Nanobody variants against a Bacillaceae WYL domain-containing protein

A phenylalanine, flanked by a lysine and an arginine, sits on one strand of the target, a WYL domain-containing protein from Bacillaceae. The site around it is mostly strands and is rich in basic residues. The binder was a 125-residue nanobody (VHH). All structures and changes in binding described here came from computational prediction, not from experiment.

Target sequence, possibly a single domain of the protein: MNKLLLQSINQQKRLYIIYLSNTNQITKRMIRVIRINEDRVLAYCYFKQKFRIFKLENILAVEPVREHFGA

Starting nanobody: DVQLVESGGGSVQAGGSLRLSCAASGKTSSIIVMGWFRQAPGKEREGVAAGDTITGITYYADSVKGRFTVSLDNAENTVYLQMNSLKPEDTALYYCAALTLLDFLTSEEDPDYYWGQGTQVTVSS

The two are predicted to dock like this:
């Protein structure tokens, strides 16, 4: 999980995450990570078109977005 | 406390350019991201572009990538938005926003941004 988050920062790549929201709903989000610390991630959320903060413990899965077609 | 003041809005024809500025004052050393949001009539406020004040890495919405450039002047605590190839759908009230380290460390999902007053950009066809 942390390797993909760091790659999103270093390579400016988008990720899909499966996130357990603060209302206990499982949601899918498309993000680009800006910053990560020990317990949370600051990211741009493409579906909401704003910067959001995600707790690492609530990120259930991470998958890279295949952006080759966008380059 | 952080205060943000935008300038540079106005009216242009499609294909034209504008440059927005936003100067931050107050506890500016705590700012970790500065950026731009916009809100068109009848729509929700959406993120446009932002920069990390520490690393200088920039981020763009897909709708503006390649046309807009955000830049940061950390010495002046100022963020700029160069808007080129403007389209009528870019018409909106543009807001400067800042996120602090404390908000990053203590918030979940929707952080409390500091906001400017907004500057109007109007693109006529």
């Amino acid at each position: 999980m942390n390797k993909l988050l760091l790659q999103s920062i270093n390579q400016q790549k988008r990720l899909y995450i499966i996130y357990l929201s603060n209302t206990n709903q499982i949601t899918k989000r498309m993000i680009r990570v800006i910053r990560i610390n020990e317990d949370r991630v600051l990211a741009y959320c493409y579906f909401k078109q704003k910067f959001r903060i995600f707790k690492l413990e609530n990120i259930l899965a991470v998958e890279p977005v295949r952006e080759h077609f966008g380059a | 406390d952080v205060q943000l003041v935008e300038s540079g809005g106005g009216s242009v024809q499609a294909g034209g350019s504008l440059r927005l500025s936003c100067a931050a004052s107050g506890k500016t050393s705590s700012i970790i991201v500065m950026g731009w949001f916009r809100q068109a009539p009848g729509k929700e406020r959406e993120g446009v572009a932002a920069g990390d004040t520490i690393t200088g890495i920039t981020y763009y919405a897909d709708s503006v990538k390649g046309r807009f450039t955000v830049s940061l002047d950390n010495a002046e605590n100022t963020v700029y938005l160069q808007m080129n190839s403007l389209k009528p759908e870019d018409t909106a009230l543009y807001y400067c926003a800042a996120l602090t380290l404390l908000d990053f460390l203590t918030s979940e999902e929707d952080p409390d941004y500091y906001w400017g007053q907004g500057t109007q950009v109007t693109v006529s066809s």

Residues are numbered sequentially along each chain, with no antibody scheme. Each variant was one nanobody edit, made on and compared with the incumbent, the best design up to that point. The starting nanobody could not be placed reliably on the target.

E108D, in CDR3, made no appreciable difference to predicted binding. The edit shortened an acidic side chain while keeping its charge, and the complex remained too uncertain to assign contacts. The starting design stayed the incumbent.

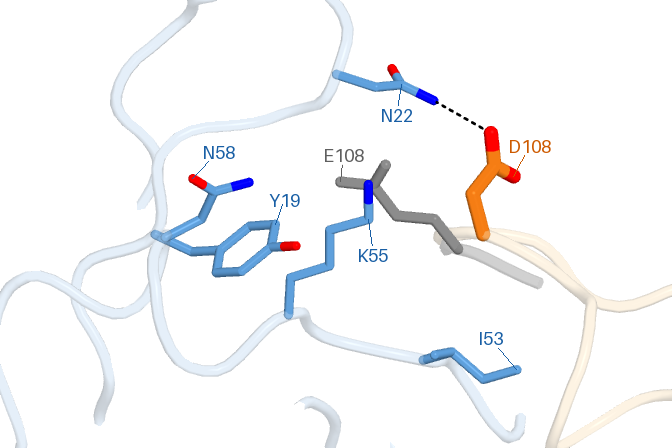
E108D near target Tyr19, Ile53 and Lys55, with the old side chain in gray, the new one in orange and target residues in blue. These views use one predicted model apiece and draw its polar contacts as dashes; the description keeps to bonds found in a majority of the models.

Y113W, also in CDR3, was predicted to improve binding. With tyrosine there had been no dependable binding geometry, whereas tryptophan packed against target Phe51. The broader indole ring probably gave that phenylalanine enough nonpolar surface to anchor the complex. This variant became the incumbent.

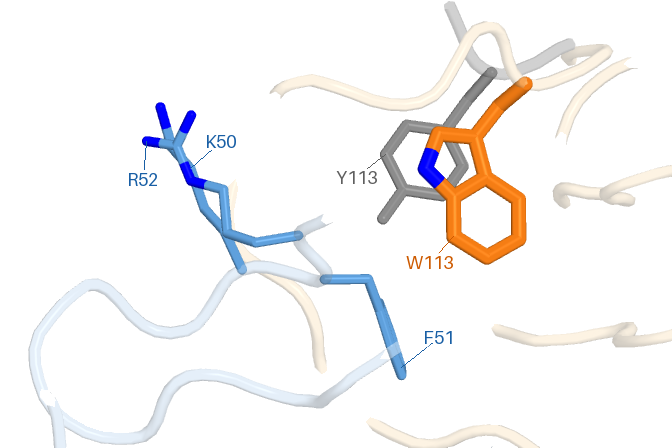
Y113W with target Lys50, Phe51 and Arg52.

D112Y left the modelled interaction about as strong as before. Neither side chain at this CDR3 position kept a consistent contact with the target, so the added ring apparently had nothing to act on. Nanobody Asp110 gained a salt bridge to target Arg52, without overall benefit, and the edit was not kept.

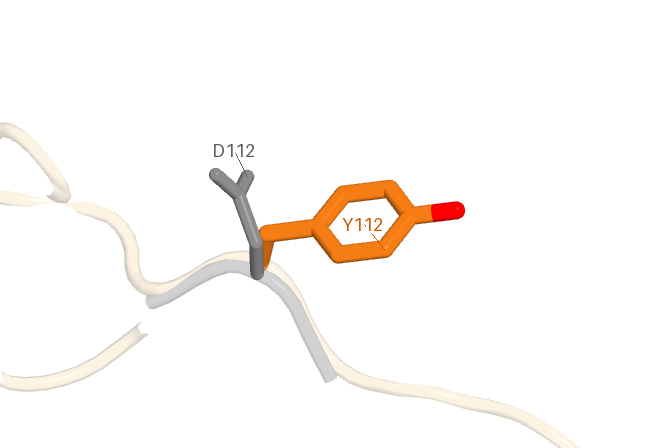
D112Y, with no target residue near enough to be drawn.

D110E was predicted to be tolerated, with no real gain. Aspartate at this CDR3 position only grazed target Arg52, while the longer glutamate formed a salt bridge with it. An exposed ion pair may do little more than repay the cost of shedding water. The incumbent was unchanged.

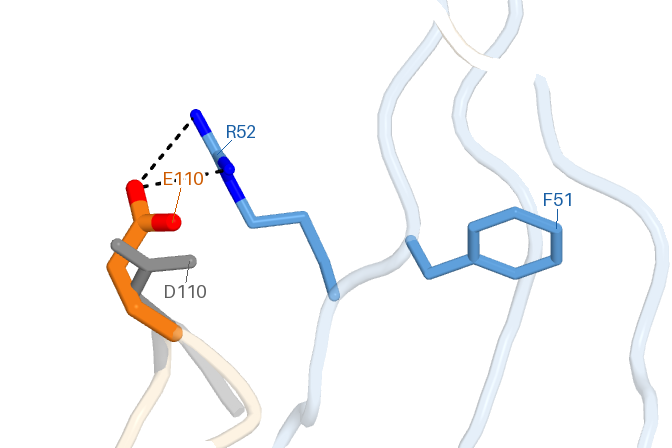
D110E with target Phe51 and Arg52.

With I54E, in CDR2, the modelled interaction got much stronger. Isoleucine had rested against target Arg35 without answering its charge, and glutamate made a salt bridge to it. Nanobody Asp110 also paired with target Arg52, but that pairing had brought no benefit earlier, so the bridge to Arg35 was the likelier cause. The new incumbent carried Y113W and I54E.

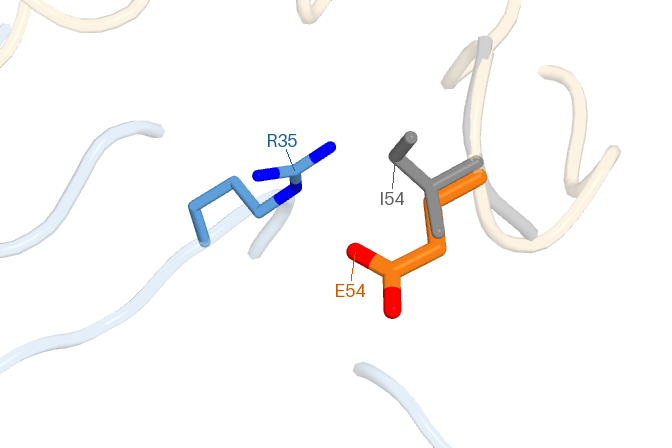
I54E with target Arg35.

L99F was computed to be highly unfavorable and was discarded. Leucine at this CDR3 position packed against target Leu42, and phenylalanine reached both Leu42 and Ile53. However, nanobody Glu46 lost its contact with target Gln49, and nanobody Tyr59 lost its hydrogen bond to the backbone of target Val33. The bulkier ring may have pushed the partners out of register.

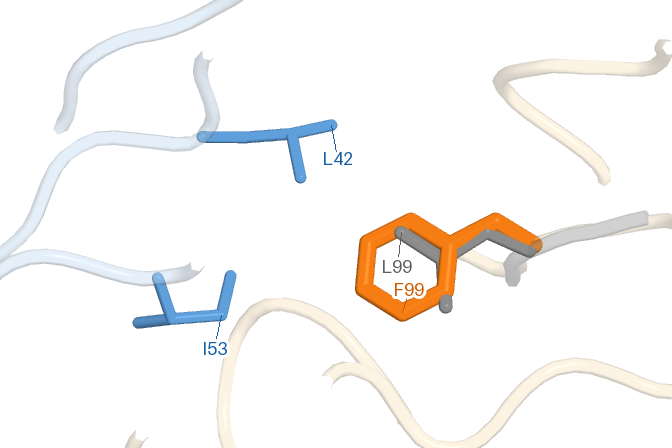
L99F with target Leu42 and Ile53.

A50Y, in CDR2, was predicted to impair binding severely. Alanine already touched target Phe51, and tyrosine added target Tyr44. Nanobody Glu109 gained a backbone hydrogen bond to target Arg52, and nanobody Asp110 a salt bridge to target Lys50. The framework, though, lost contacts: Phe37 with target Phe51, Glu44 with target Lys50, and Glu46 with target Gln49. A large ring here probably wedged the framework away from the target. Alanine was retained.

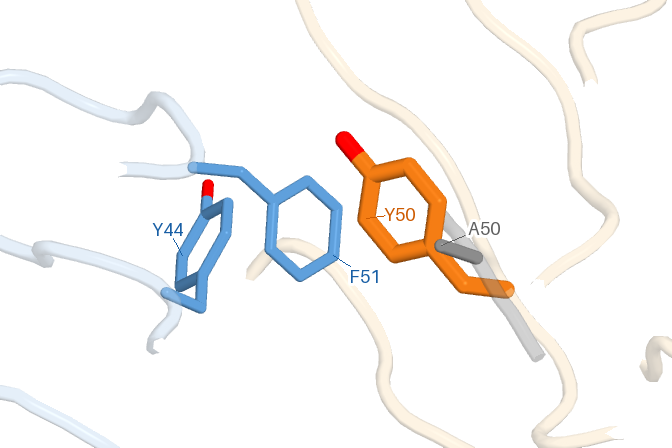
A50Y with target Tyr44 and Phe51.

The modelled interaction got far weaker with D52G. This CDR2 aspartate had formed a salt bridge with target Arg35, and with glycine the nanobody no longer had a well-defined placement. Loss of the charge pair was a plausible cause, although glycine may also have loosened the loop. The incumbent stood.

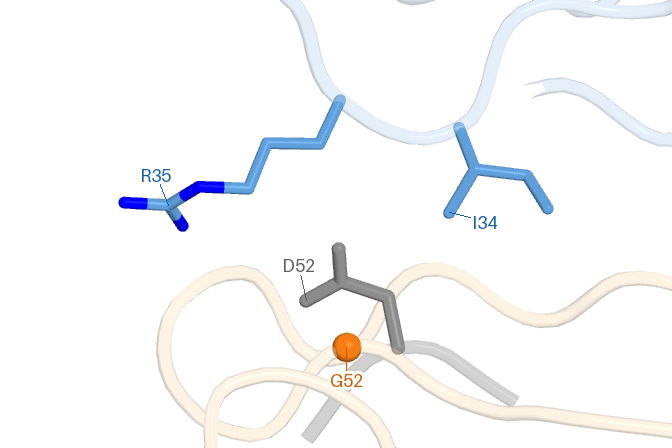
D52G with target Ile34 and Arg35.

L99I was predicted to be very damaging and was dropped. Isoleucine still met target Leu42, but the rest of CDR3 shifted. Nanobody Phe104 gained contact with target Ile36, and nanobody Glu108 packed and formed a salt bridge with target Lys55, while nanobody Glu109 and Pro111 stopped packing against target Arg52. Since both a larger residue and an isomer fared badly, the loop seemed to depend on leucine's particular shape.

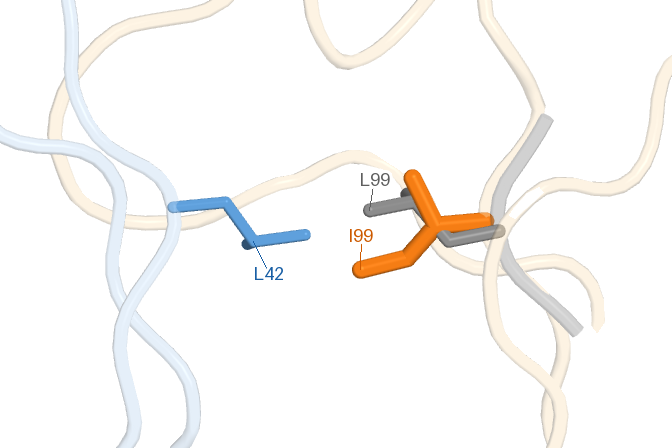
L99I with target Leu42.

Y59F, in CDR2, was computed to be unfavorable. Tyrosine lay against target Arg32 and Ile34 and hydrogen-bonded to the backbone of target Val33. Phenylalanine packed against all of these residues but had no hydroxyl for the bond, which probably left a polar backbone group without a partner. Tyrosine stayed.

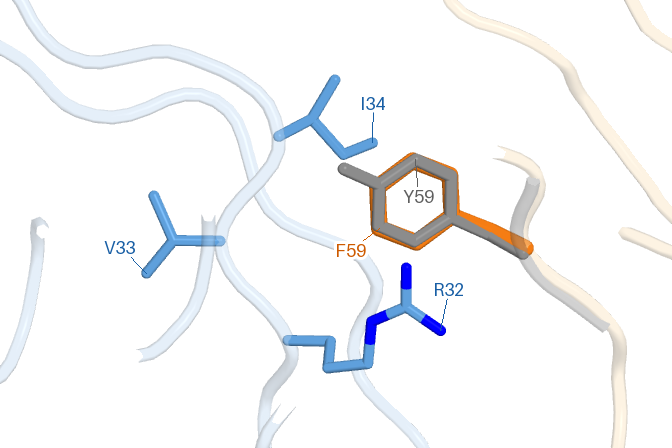
Y59F with target Arg32, Val33 and Ile34.

Predicted binding was impaired by S107N, and the edit was not adopted. Both residues at this CDR3 position made a backbone hydrogen bond with target Arg40, so the direct contact did not explain the result. Nanobody Glu108 gained packing and a salt bridge with target Lys55, while nanobody Glu109 lost its packing against target Arg52. A similar exchange had accompanied L99I, suggesting that this loop arrangement suited the target less well.

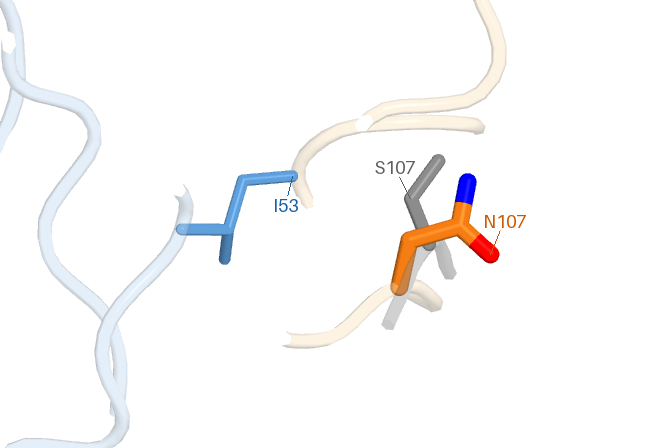
S107N with target Ile53.

L105F, also in CDR3, made the modelled interaction much weaker. The backbone hydrogen bond with target Arg40 survived, and the ring added a contact with target Asn37. These contacts did not account for so large a decline. Leucine was kept.

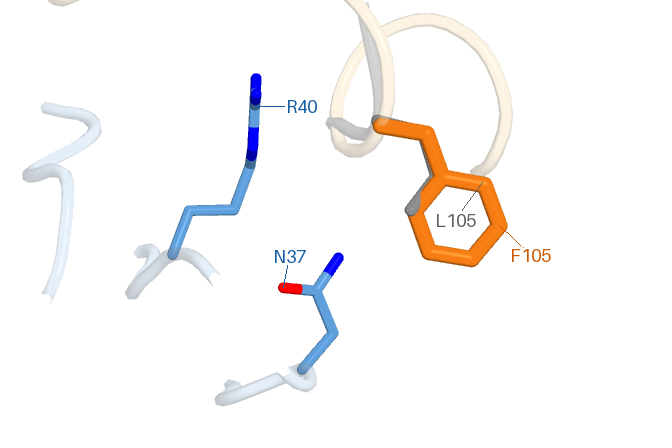
L105F with target Asn37 and Arg40.

W113I was computed to be strongly unfavorable. Tryptophan had packed against target Phe51, and with isoleucine the model could not settle on a binding mode. Tyrosine had not given one in the starting design either, so neither hydrophobicity nor a smaller aromatic ring seemed sufficient. The incumbent kept its tryptophan.

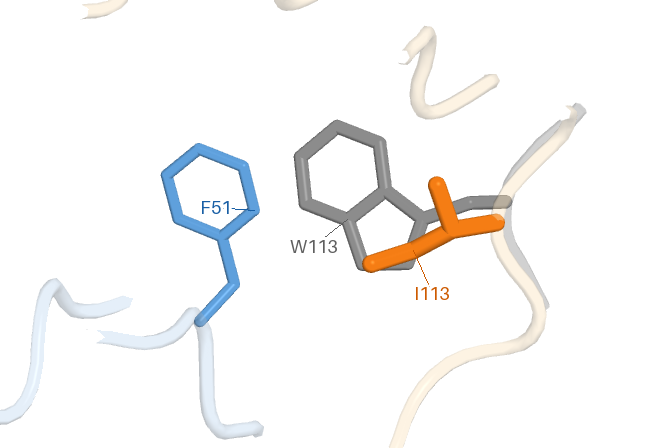
W113I with target Phe51.

V33K, in CDR1, was predicted to do serious damage to binding and was set aside. Valine made only marginal contact with target Ile34 and Leu42, and with lysine the complex became ill-defined. A positive charge was probably a poor match for a nonpolar patch on an otherwise basic surface.

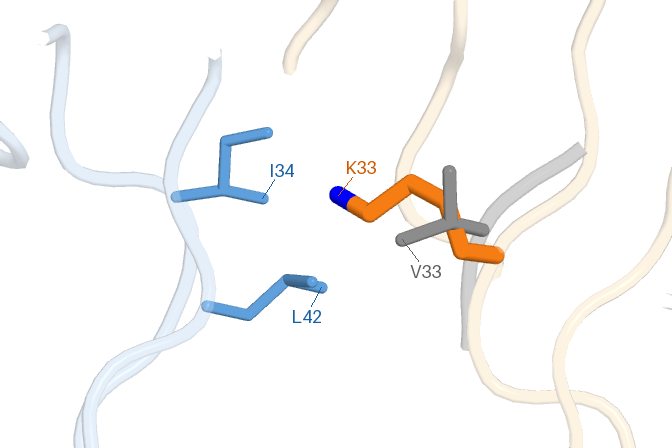
V33K with target Ile34 and Leu42.

With E54T, the modelled interaction got weaker. Threonine at this CDR2 position hydrogen-bonded to target Arg35 in place of glutamate's salt bridge. Taken with the earlier isoleucine, this suggested that the arginine was better served by an opposite charge than by a neutral polar or nonpolar neighbor. Glutamate remained.

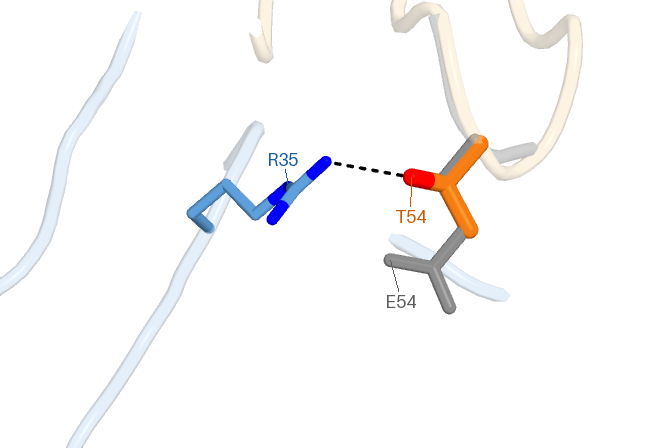
E54T with target Arg35.

V33L was predicted to be advantageous. Where valine had just brushed target Ile34 and Leu42, leucine packed against target Ile34 and Phe51. Its extra reach from CDR1 probably filled a nonpolar gap without introducing a charge as lysine had. This variant became the incumbent.

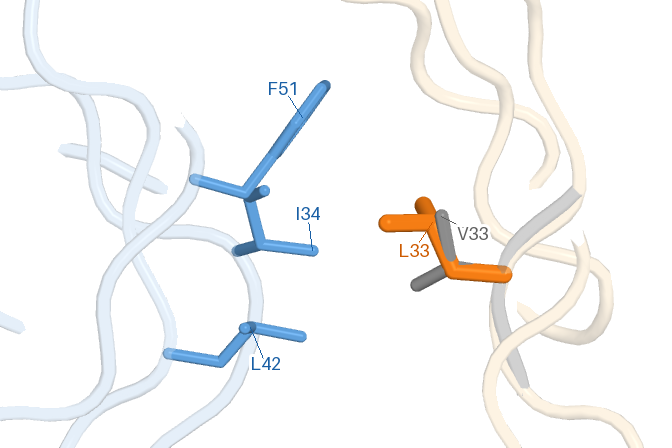
V33L with target Ile34, Leu42 and Phe51.

The best design overall combined V33L, I54E and Y113W. It had a well-defined modelled interface and was predicted to bind far better than the start.

Final nanobody: DVQLVESGGGSVQAGGSLRLSCAASGKTSSIILMGWFRQAPGKEREGVAAGDTETGITYYADSVKGRFTVSLDNAENTVYLQMNSLKPEDTALYYCAALTLLDFLTSEEDPDWYWGQGTQVTVSS

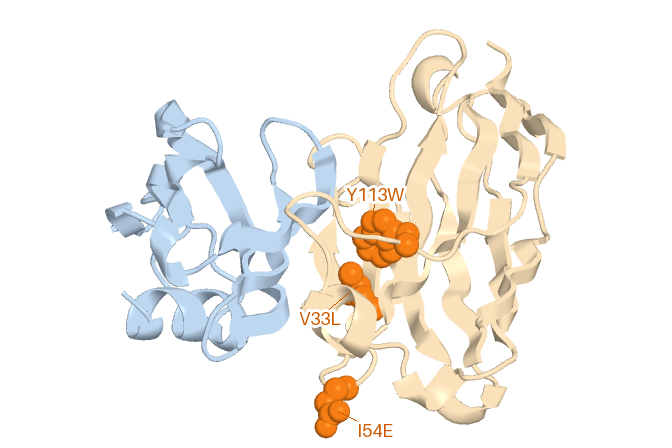
The whole final complex, with the target in pale blue, the nanobody in pale orange and the side chains that differ from the start as orange spheres.

The predictions favored a binder that surrounds target Phe51 with well-fitted nonpolar side chains. Nanobody Leu33, Phe37, Ala50, Pro111 and Trp113 did this, with tryptophan preferred at 113, leucine at 33 and the small alanine at 50. Nanobody Leu99 and Phe104 covered target Leu42, and the Tyr59 hydroxyl bonded to the backbone of target Val33. Nanobody Leu105 and Ser107 made backbone hydrogen bonds with target Arg40, and each fared better than its replacement.

The predictions also favored acidic residues facing the target's basic ones, especially at nanobody positions 52 and 54 near target Arg35. Asp52 made that salt bridge in the final model, while the Glu54 bridge seen earlier was not among the final contacts. Nanobody Glu44 paired with target Lys50, Asp62 with target Arg14, Glu109 with target Arg29 and Arg52, and Asp110 with target Arg52.

The models argued against added bulk at nanobody positions 50, 99 and 105, isoleucine at 99 or 113, lysine at 33, and removal of the Tyr59 hydroxyl or of either CDR2 acid facing target Arg35. New contacts alone were a poor guide, since several variants gained some, lost established ones and were predicted to bind less well.